The target is a DUF473 domain-containing protein from the TACK group.

Target sequence: MRMEEYKIAVVISSGRAVISLLRYLSPLTSERIAMSLPLEGIVVNAGNAIYISLDIEGTLEGVTNQLKAGEVGMNVERKMMIIALRNIKLDFRATRLGIVREGLEVISAAKTGEKARIERI

Starting minibinder: MTREELYEALQQVLSEHPELIPQAADAVKKGYEVSALLPPSGNTLRFELENSKGEVFIIEAELDN

The predicted pose of the binder on its target:
């Protein structure tokens, strides 16, 4: 039986956020992420979005060049998960992954250089 | 500038220049931390990052005209 979503947590020093990876947006990439967890990534806080470098090969699918606040995407080429804090336009094509269900304000306080632990719920 | 002020300034630059984010991620993954905002060079804003060995990484952003 295929799941419609995978729930994951992004855990930082200040708490955690819950993200739903939505298979209909990115069936290959969302599954690869979910099956590779737990993982650890490095945070870069760009103010309008949180970027987390992940050692995962993604697939360019469910393509977008923009994310609304609370949406999650991936820069496949650079292997970075992107959590939009505001509506943003991207200079590259991204794979849509899903949405933040809980803790967007918590993750918005993540500091550049801190480690984020990503876990399947 | 305090470290917090330096990171806030870098954050603003990264929001305006997302193409710099991968090199920022690489630097912090290698243990670099922002240490200074250097004097402008022409139309460029320059951030110095330094690791515990004293090695330096520079992030440059072109300012809007």
């Amino acid at each position: 039986m295929r799941m419609e979503e995978y729930k994951i947590a992004v855990v930082i020093s200040s708490g955690r956020a819950v993200i739903s990876l939505l298979r209909y947006l990115s069936p290959l990439t969302s599954e690869r992420i979910a099956m590779s967890l737990p993982l650890e990534g490095i945070v870069v806080n760009a103010g309008n979005a949180i970027y987390i470098s992940l050692d995962i090969e993604g697939t360019l699918e469910g393509v977008t060049n923009q994310l609304k606040a609370g949406e999650v995407g991936m820069n496949v080429e650079r292997k970075m998960m992107i959590i939009a804090l505001r509506n943003i336009k991207l200079d590259f094509r991204a794979t849509r992954l899903g949405i933040v269900r809980e803790g967007l304000e918590v993750i918005s306080a993540a500091k550049t250089g801190e480690k984020a632990r990503i876990e399947r719920i | 500038m305090t470290r917090e002020e330096l990171y806030e300034a870098l954050q603003q630059v990264l929001s305006e220049h997302p193409e710099l984010i991968p090199q920022a991620a690489d630097a912090v993954k290698k243990g670099y931390e922002v240490s200074a905002l250097l004097p402008p060079s022409g139309n460029t804003l320059r951030f110095e990052l330094e690791n515990s060995k004293g090695e330096v990484f520079i992030i440059e952003a072109e300012l809007d005209n």

Every structure and every effect on binding described here is computed by a prediction model, and none has been measured.

The first variant is I21→Y, in the binder's second helix, where the isoleucine rests against the target's A46, Y51 and M80. Predicted affinity falls sharply. The model cannot place this binder with confidence, so there are no new contacts to read, but a phenol ring is probably too bulky for the space.

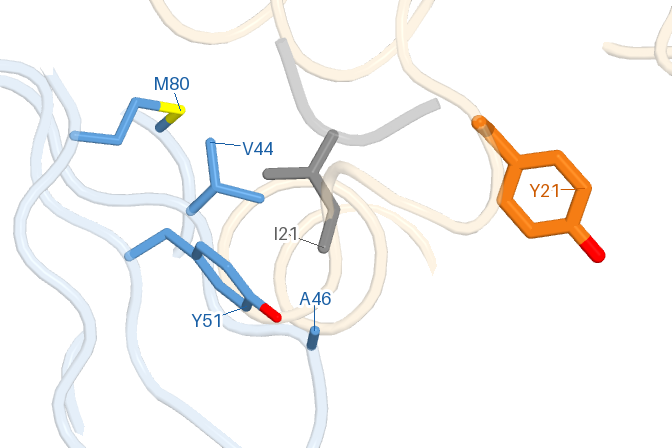
I21→Y laid onto the starting pose, with the old side chain gray, the new one orange, and target residues V44, A46, Y51 and M80 blue. Only one of the repeated predictions is pictured each time, with dashes for its possible hydrogen bonds; the text goes by what most predictions agree on, which may be fewer bonds.

The starting design remains the template, the best design so far, and next receives Q11→A and A25→G. Q11, in the first helix, lies along the target's N45, A46 and G47, while A25, in the second, meets target M80. The predicted effect is strongly negative, with no reliable pose. Both swaps remove packing surface and glycine tends to loosen a helix, so either could be responsible.

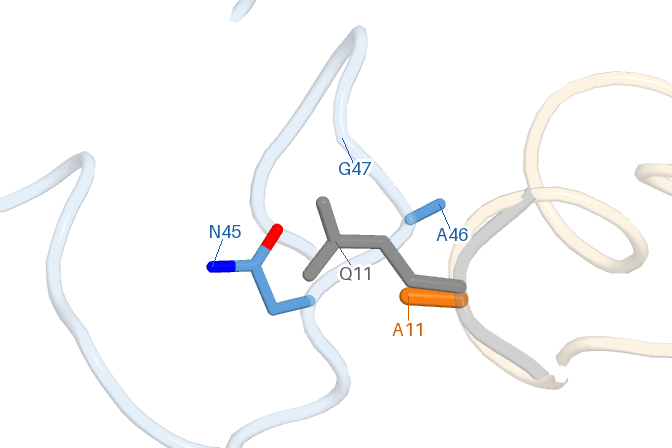
Q11→A on the template's pose, beside target N45, A46 and G47.

I21→K puts a long, charged side chain where isoleucine meets the target's A46, Y51 and M80. This variant scores far below the template, and its placement is uncertain. A largely nonpolar site would offer little compensation for stripping water from an amine.

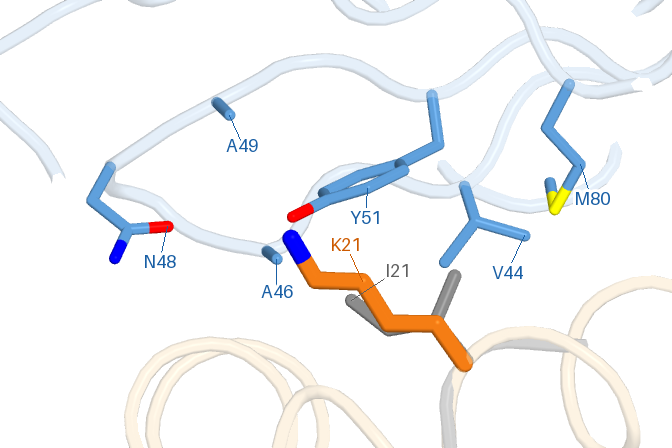
I21→K overlaid on the template, near target V44, A46, Y51 and M80.

A24→V enlarges a second-helix residue that only grazes the target's V44. Predicted binding is stronger. The valine now sits properly against V44, its extra methyl groups apparently filling space that alanine leaves empty. This variant becomes the template.

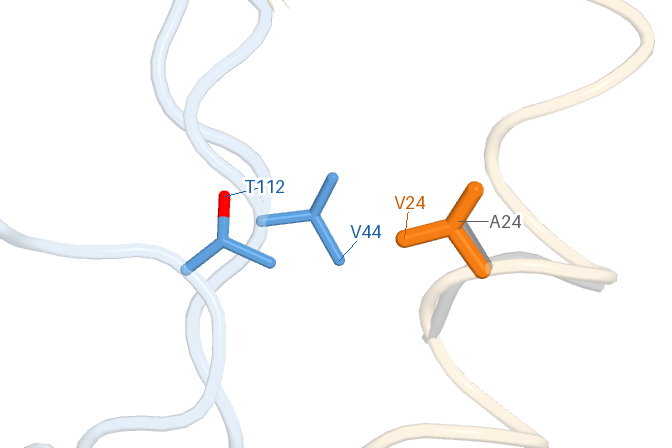
A24→V with target V44 and T112.

Earlier in the same helix, P18→K replaces a proline in light contact with the target's Y51 and D91. Predicted affinity drops a long way. Yet the lysine is modelled hydrogen-bonding to the backbone of target K89 and leaning on L90, so the contacts do not explain the loss. Bringing a positive charge near K89 may carry a cost.

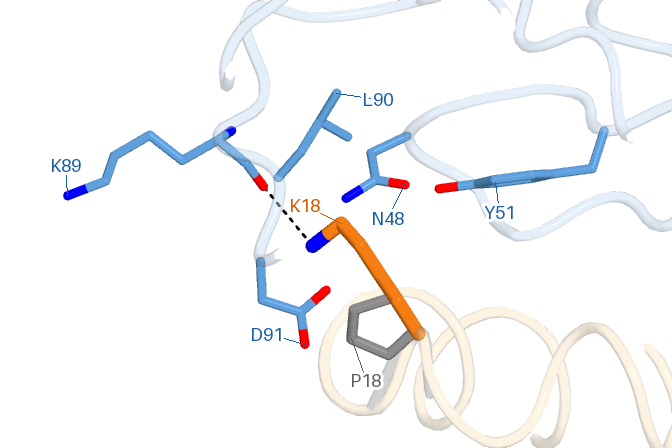
P18→K among target Y51, K89, L90 and D91.

S15→A removes a first-helix hydroxyl from a residue that brushes the target's A46 and N48. The variant scores about level with the template, which stays as it is. Alanine makes the same glancing contacts, suggesting that the hydroxyl contributes little here.

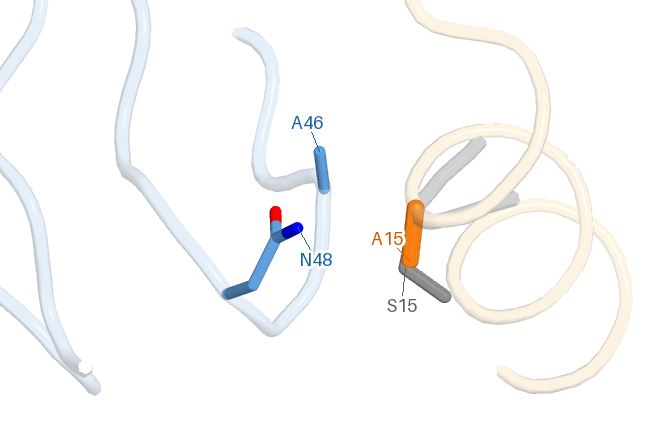
S15→A next to target A46 and N48.

The same S15→A swap, beside target A46 and N48, is then paired with G42→E in a binder loop that has no lasting contact with the target. The predicted effect is essentially neutral. A15 still just reaches its neighbours and the glutamate finds no steady partner, so the interface has little reason to change. Neither swap is kept.

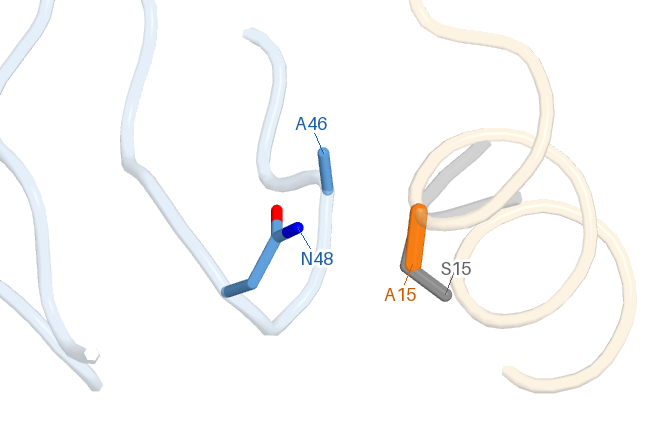
S15→A in the paired variant, with target A46 and N48.

I21→L changes only the branching of a side chain that, in the current template, contacts the target's V44, Y51 and M80. Predicted binding is much weaker, and the pose is unreliable. Since leucine matches isoleucine in size and is similarly hydrophobic, the site seems to read shape, favoring a branch at the beta carbon.

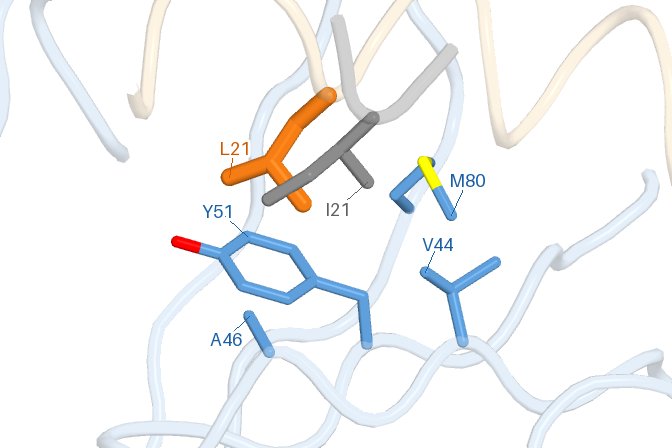
I21→L with target V44, A46, Y51 and M80.

The next variant combines S15→D, at the light contact with target A46 and N48, and K29→R, where the second-helix lysine lies against target I42. It scores well below the template and settles into no trustworthy pose. A carboxylate may be awkward so close to the target's loop, or arginine may fit I42 poorly; the pair cannot tell us which.

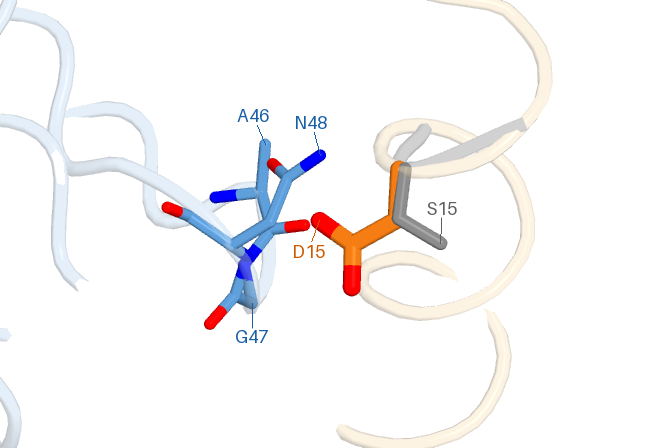
S15→D superimposed on the template's pose, by target A46, G47 and N48.

P22→E and K29→I alter second-helix residues that touch the target's R78 and I42, respectively. Predicted affinity falls steeply. Locally things look reasonable: E22 forms a salt bridge with R78, I29 keeps the I42 contact, binder S15 gains a main-chain hydrogen bond with target A46, and binder E19 is no longer near the like-charged target D91. However, binder I21 loses its hold on target V44 and M80. The binder seems to shift, giving up central packing that the polar gains cannot replace.

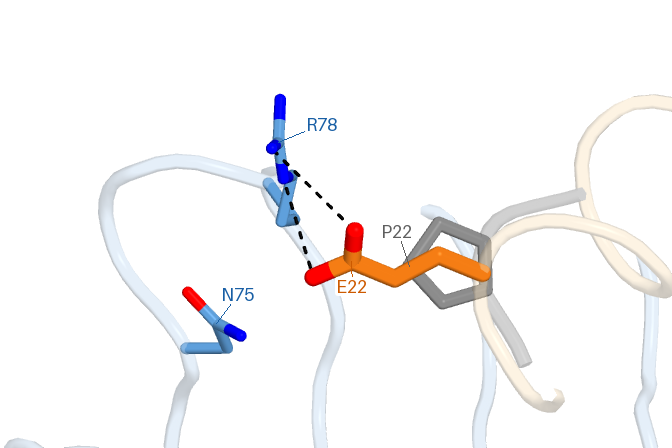
P22→E with target N75 and R78.

P18→Q comes together with I21→V. The proline skims the target's Y51 and D91, and the isoleucine sits on V44, Y51 and M80. This time predicted affinity rises. Q18 hydrogen-bonds to the backbone of target K89 and D91 and lies against L90 and D91, while V21 keeps the isoleucine's partners. A backbone hydrogen bond also appears between binder S15 and target N48. Plausibly, the neutral amide engages the loop without lysine's charge while valine preserves the beta branch, although neither swap can be credited alone. Both go into the template.

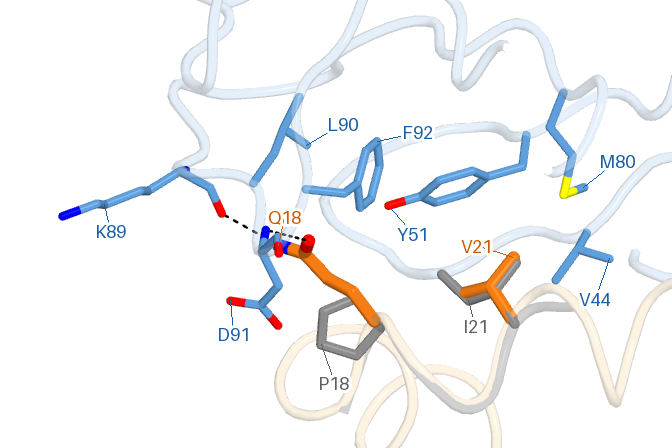
P18→Q and I21→V against target V44, Y51, M80, K89, L90 and D91.

L14→D and K29→V change a first-helix contact with target A46 and the second-helix contact with target I42. The predicted effect is large and negative, leaving the docking uncertain. Putting a charge where leucine covers a nonpolar side chain is a likely problem, but valine may also lack the reach of lysine.

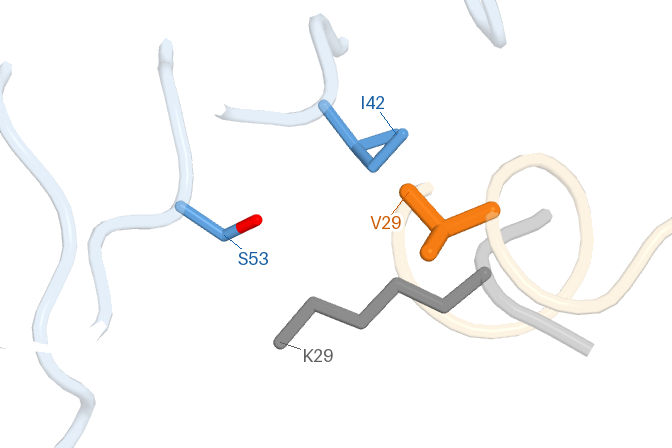
K29→V placed on the template's pose, near target I42 and S53.

V21→F introduces an aromatic ring where valine nestles among the target's V44, Y51 and M80. Predicted binding is far weaker, with no dependable placement. Phenylalanine fares as tyrosine did without having its hydroxyl, which points to bulk and shape as the difficulty.

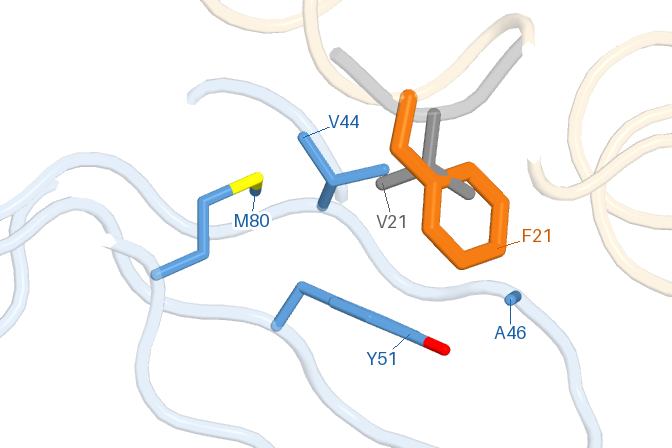
V21→F with target V44, A46, Y51 and M80.

In the following variant, Q18→K replaces the amide bonded to the backbone of target K89 and D91, and V28→S replaces a second-helix valine resting on target G113. It scores far below the template, and the model cannot dock it convincingly. Lysine at 18 has already been unfavorable on its own, and serine may add to the damage by giving up nonpolar packing.

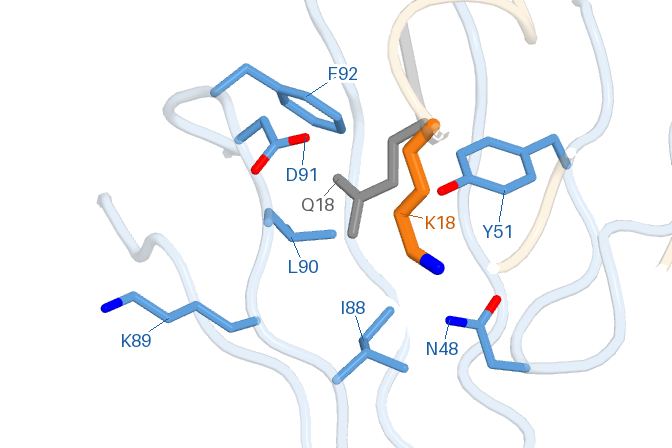
Q18→K laid onto the template's pose, beside target K89, L90, D91 and F92.

Y7→T shortens the first-helix residue covering target T112, while Q18→M removes the amide that binds the backbone of target K89 and D91. Predicted affinity hardly moves. T7 has no stable contact, and binder Q11 slips off target A46 and G47. Meanwhile M18 lies across target L90, D91 and F92, and binder K29 gains a hydrogen bond to target S53. Gains and losses may cancel, and evidently the Q18 hydrogen bonds are not indispensable in the model. The template is unchanged.

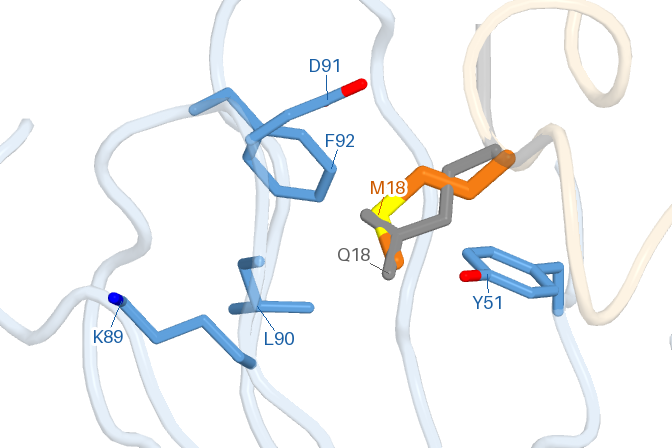
Q18→M with target K89, L90, D91 and F92.

V28→L lengthens the side chain on target G113, and S35→T changes a residue in the binder's first strand with no persistent target contact. The variant scores above the template and replaces it. L28 reaches target I42 as well as G113, whereas T35 still has no steady partner. The wider hydrophobic contact is the likelier explanation, though the swaps are not tested separately.

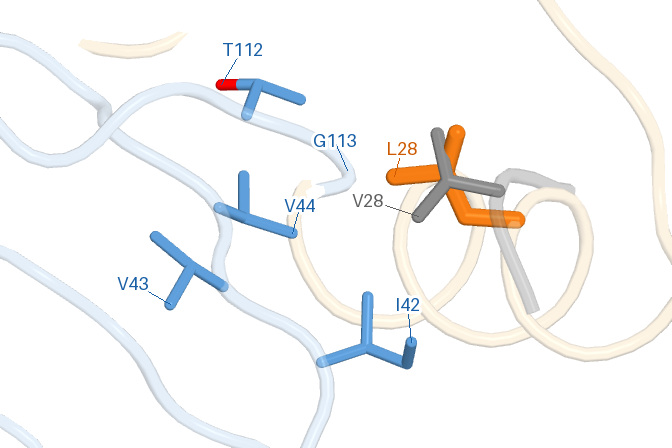
V28→L with target I42, V44, T112 and G113.

Q18→I exchanges the amide at the target's K89–D91 loop for a branched hydrocarbon, and Q23→F changes a second-helix residue that makes no regular contact. The predicted effect is negative. I18 touches target L90, D91 and F92 but cannot make the side-chain hydrogen bonds, and F23 only grazes target R78. Methionine also lacked those bonds without a net loss, so isoleucine's stiffer shape or a poorly buried phenylalanine may matter here. Neither is retained.

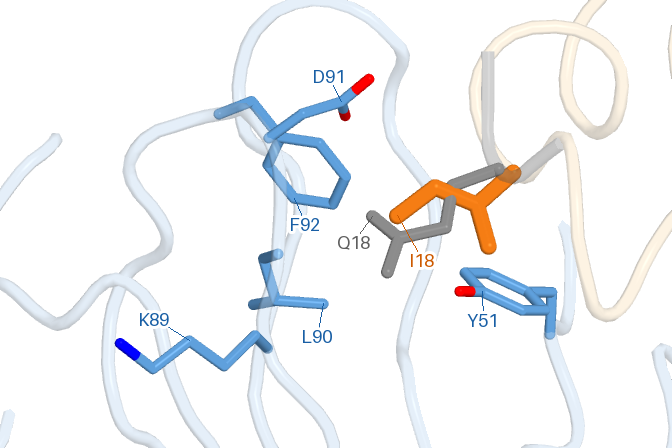
Q18→I with target K89, L90, D91 and F92.

The best design therefore carries P18→Q, I21→V, A24→V, V28→L and S35→T. Its predicted binding is much stronger than that of the starting design, and its interface is modelled with confidence.

Final sequence: MTREELYEALQQVLSEHQELVPQVADALKKGYEVTALLPPSGNTLRFELENSKGEVFIIEAELDN

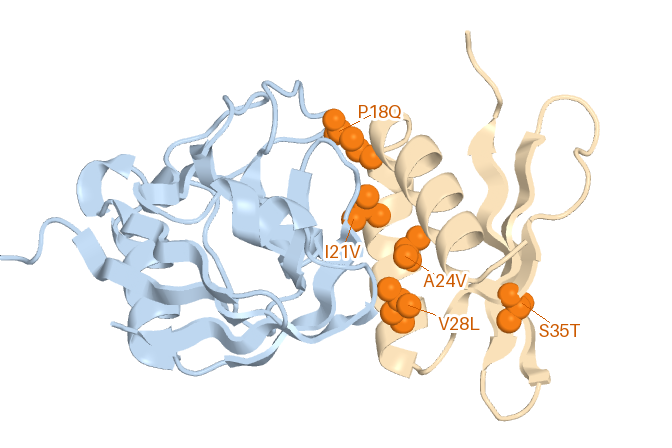
The final complex, with the target pale blue, the binder pale orange, and side chains that differ from the start as orange spheres.

For this target, the predictions favor a helix that lays closely fitted nonpolar side chains across the target's I42, V44, Y51 and M80. Binder position 21 is the most demanding one tested: valine or isoleucine suits it, whereas leucine, aromatics and lysine do not. Around it, the model prefers valine at 24 against target V44, and the best design has leucine at 28 over I42 and G113 and alanine at 25 on M80. At binder position 18, glutamine reaching the backbone of target K89 and D91 is the best-supported choice, methionine appears tolerable, and lysine is one to avoid.

At the edges, the binder's Y7 covers target T112, Q11 and L14 lie against the target's N45–G47 stretch, and position 15 stays small. Binder P22 and K29 rest on target R78 and I42, and D26 forms a salt bridge with R78. Every variant that changes Q11, L14, P22, A25 or K29 has much weaker predicted binding, but always alongside another swap, so keeping them is a precaution. The predictions also argue against acidic residues beside target A46, with the same caveat, and against gaining a salt bridge at the expense of the central hydrophobic fit.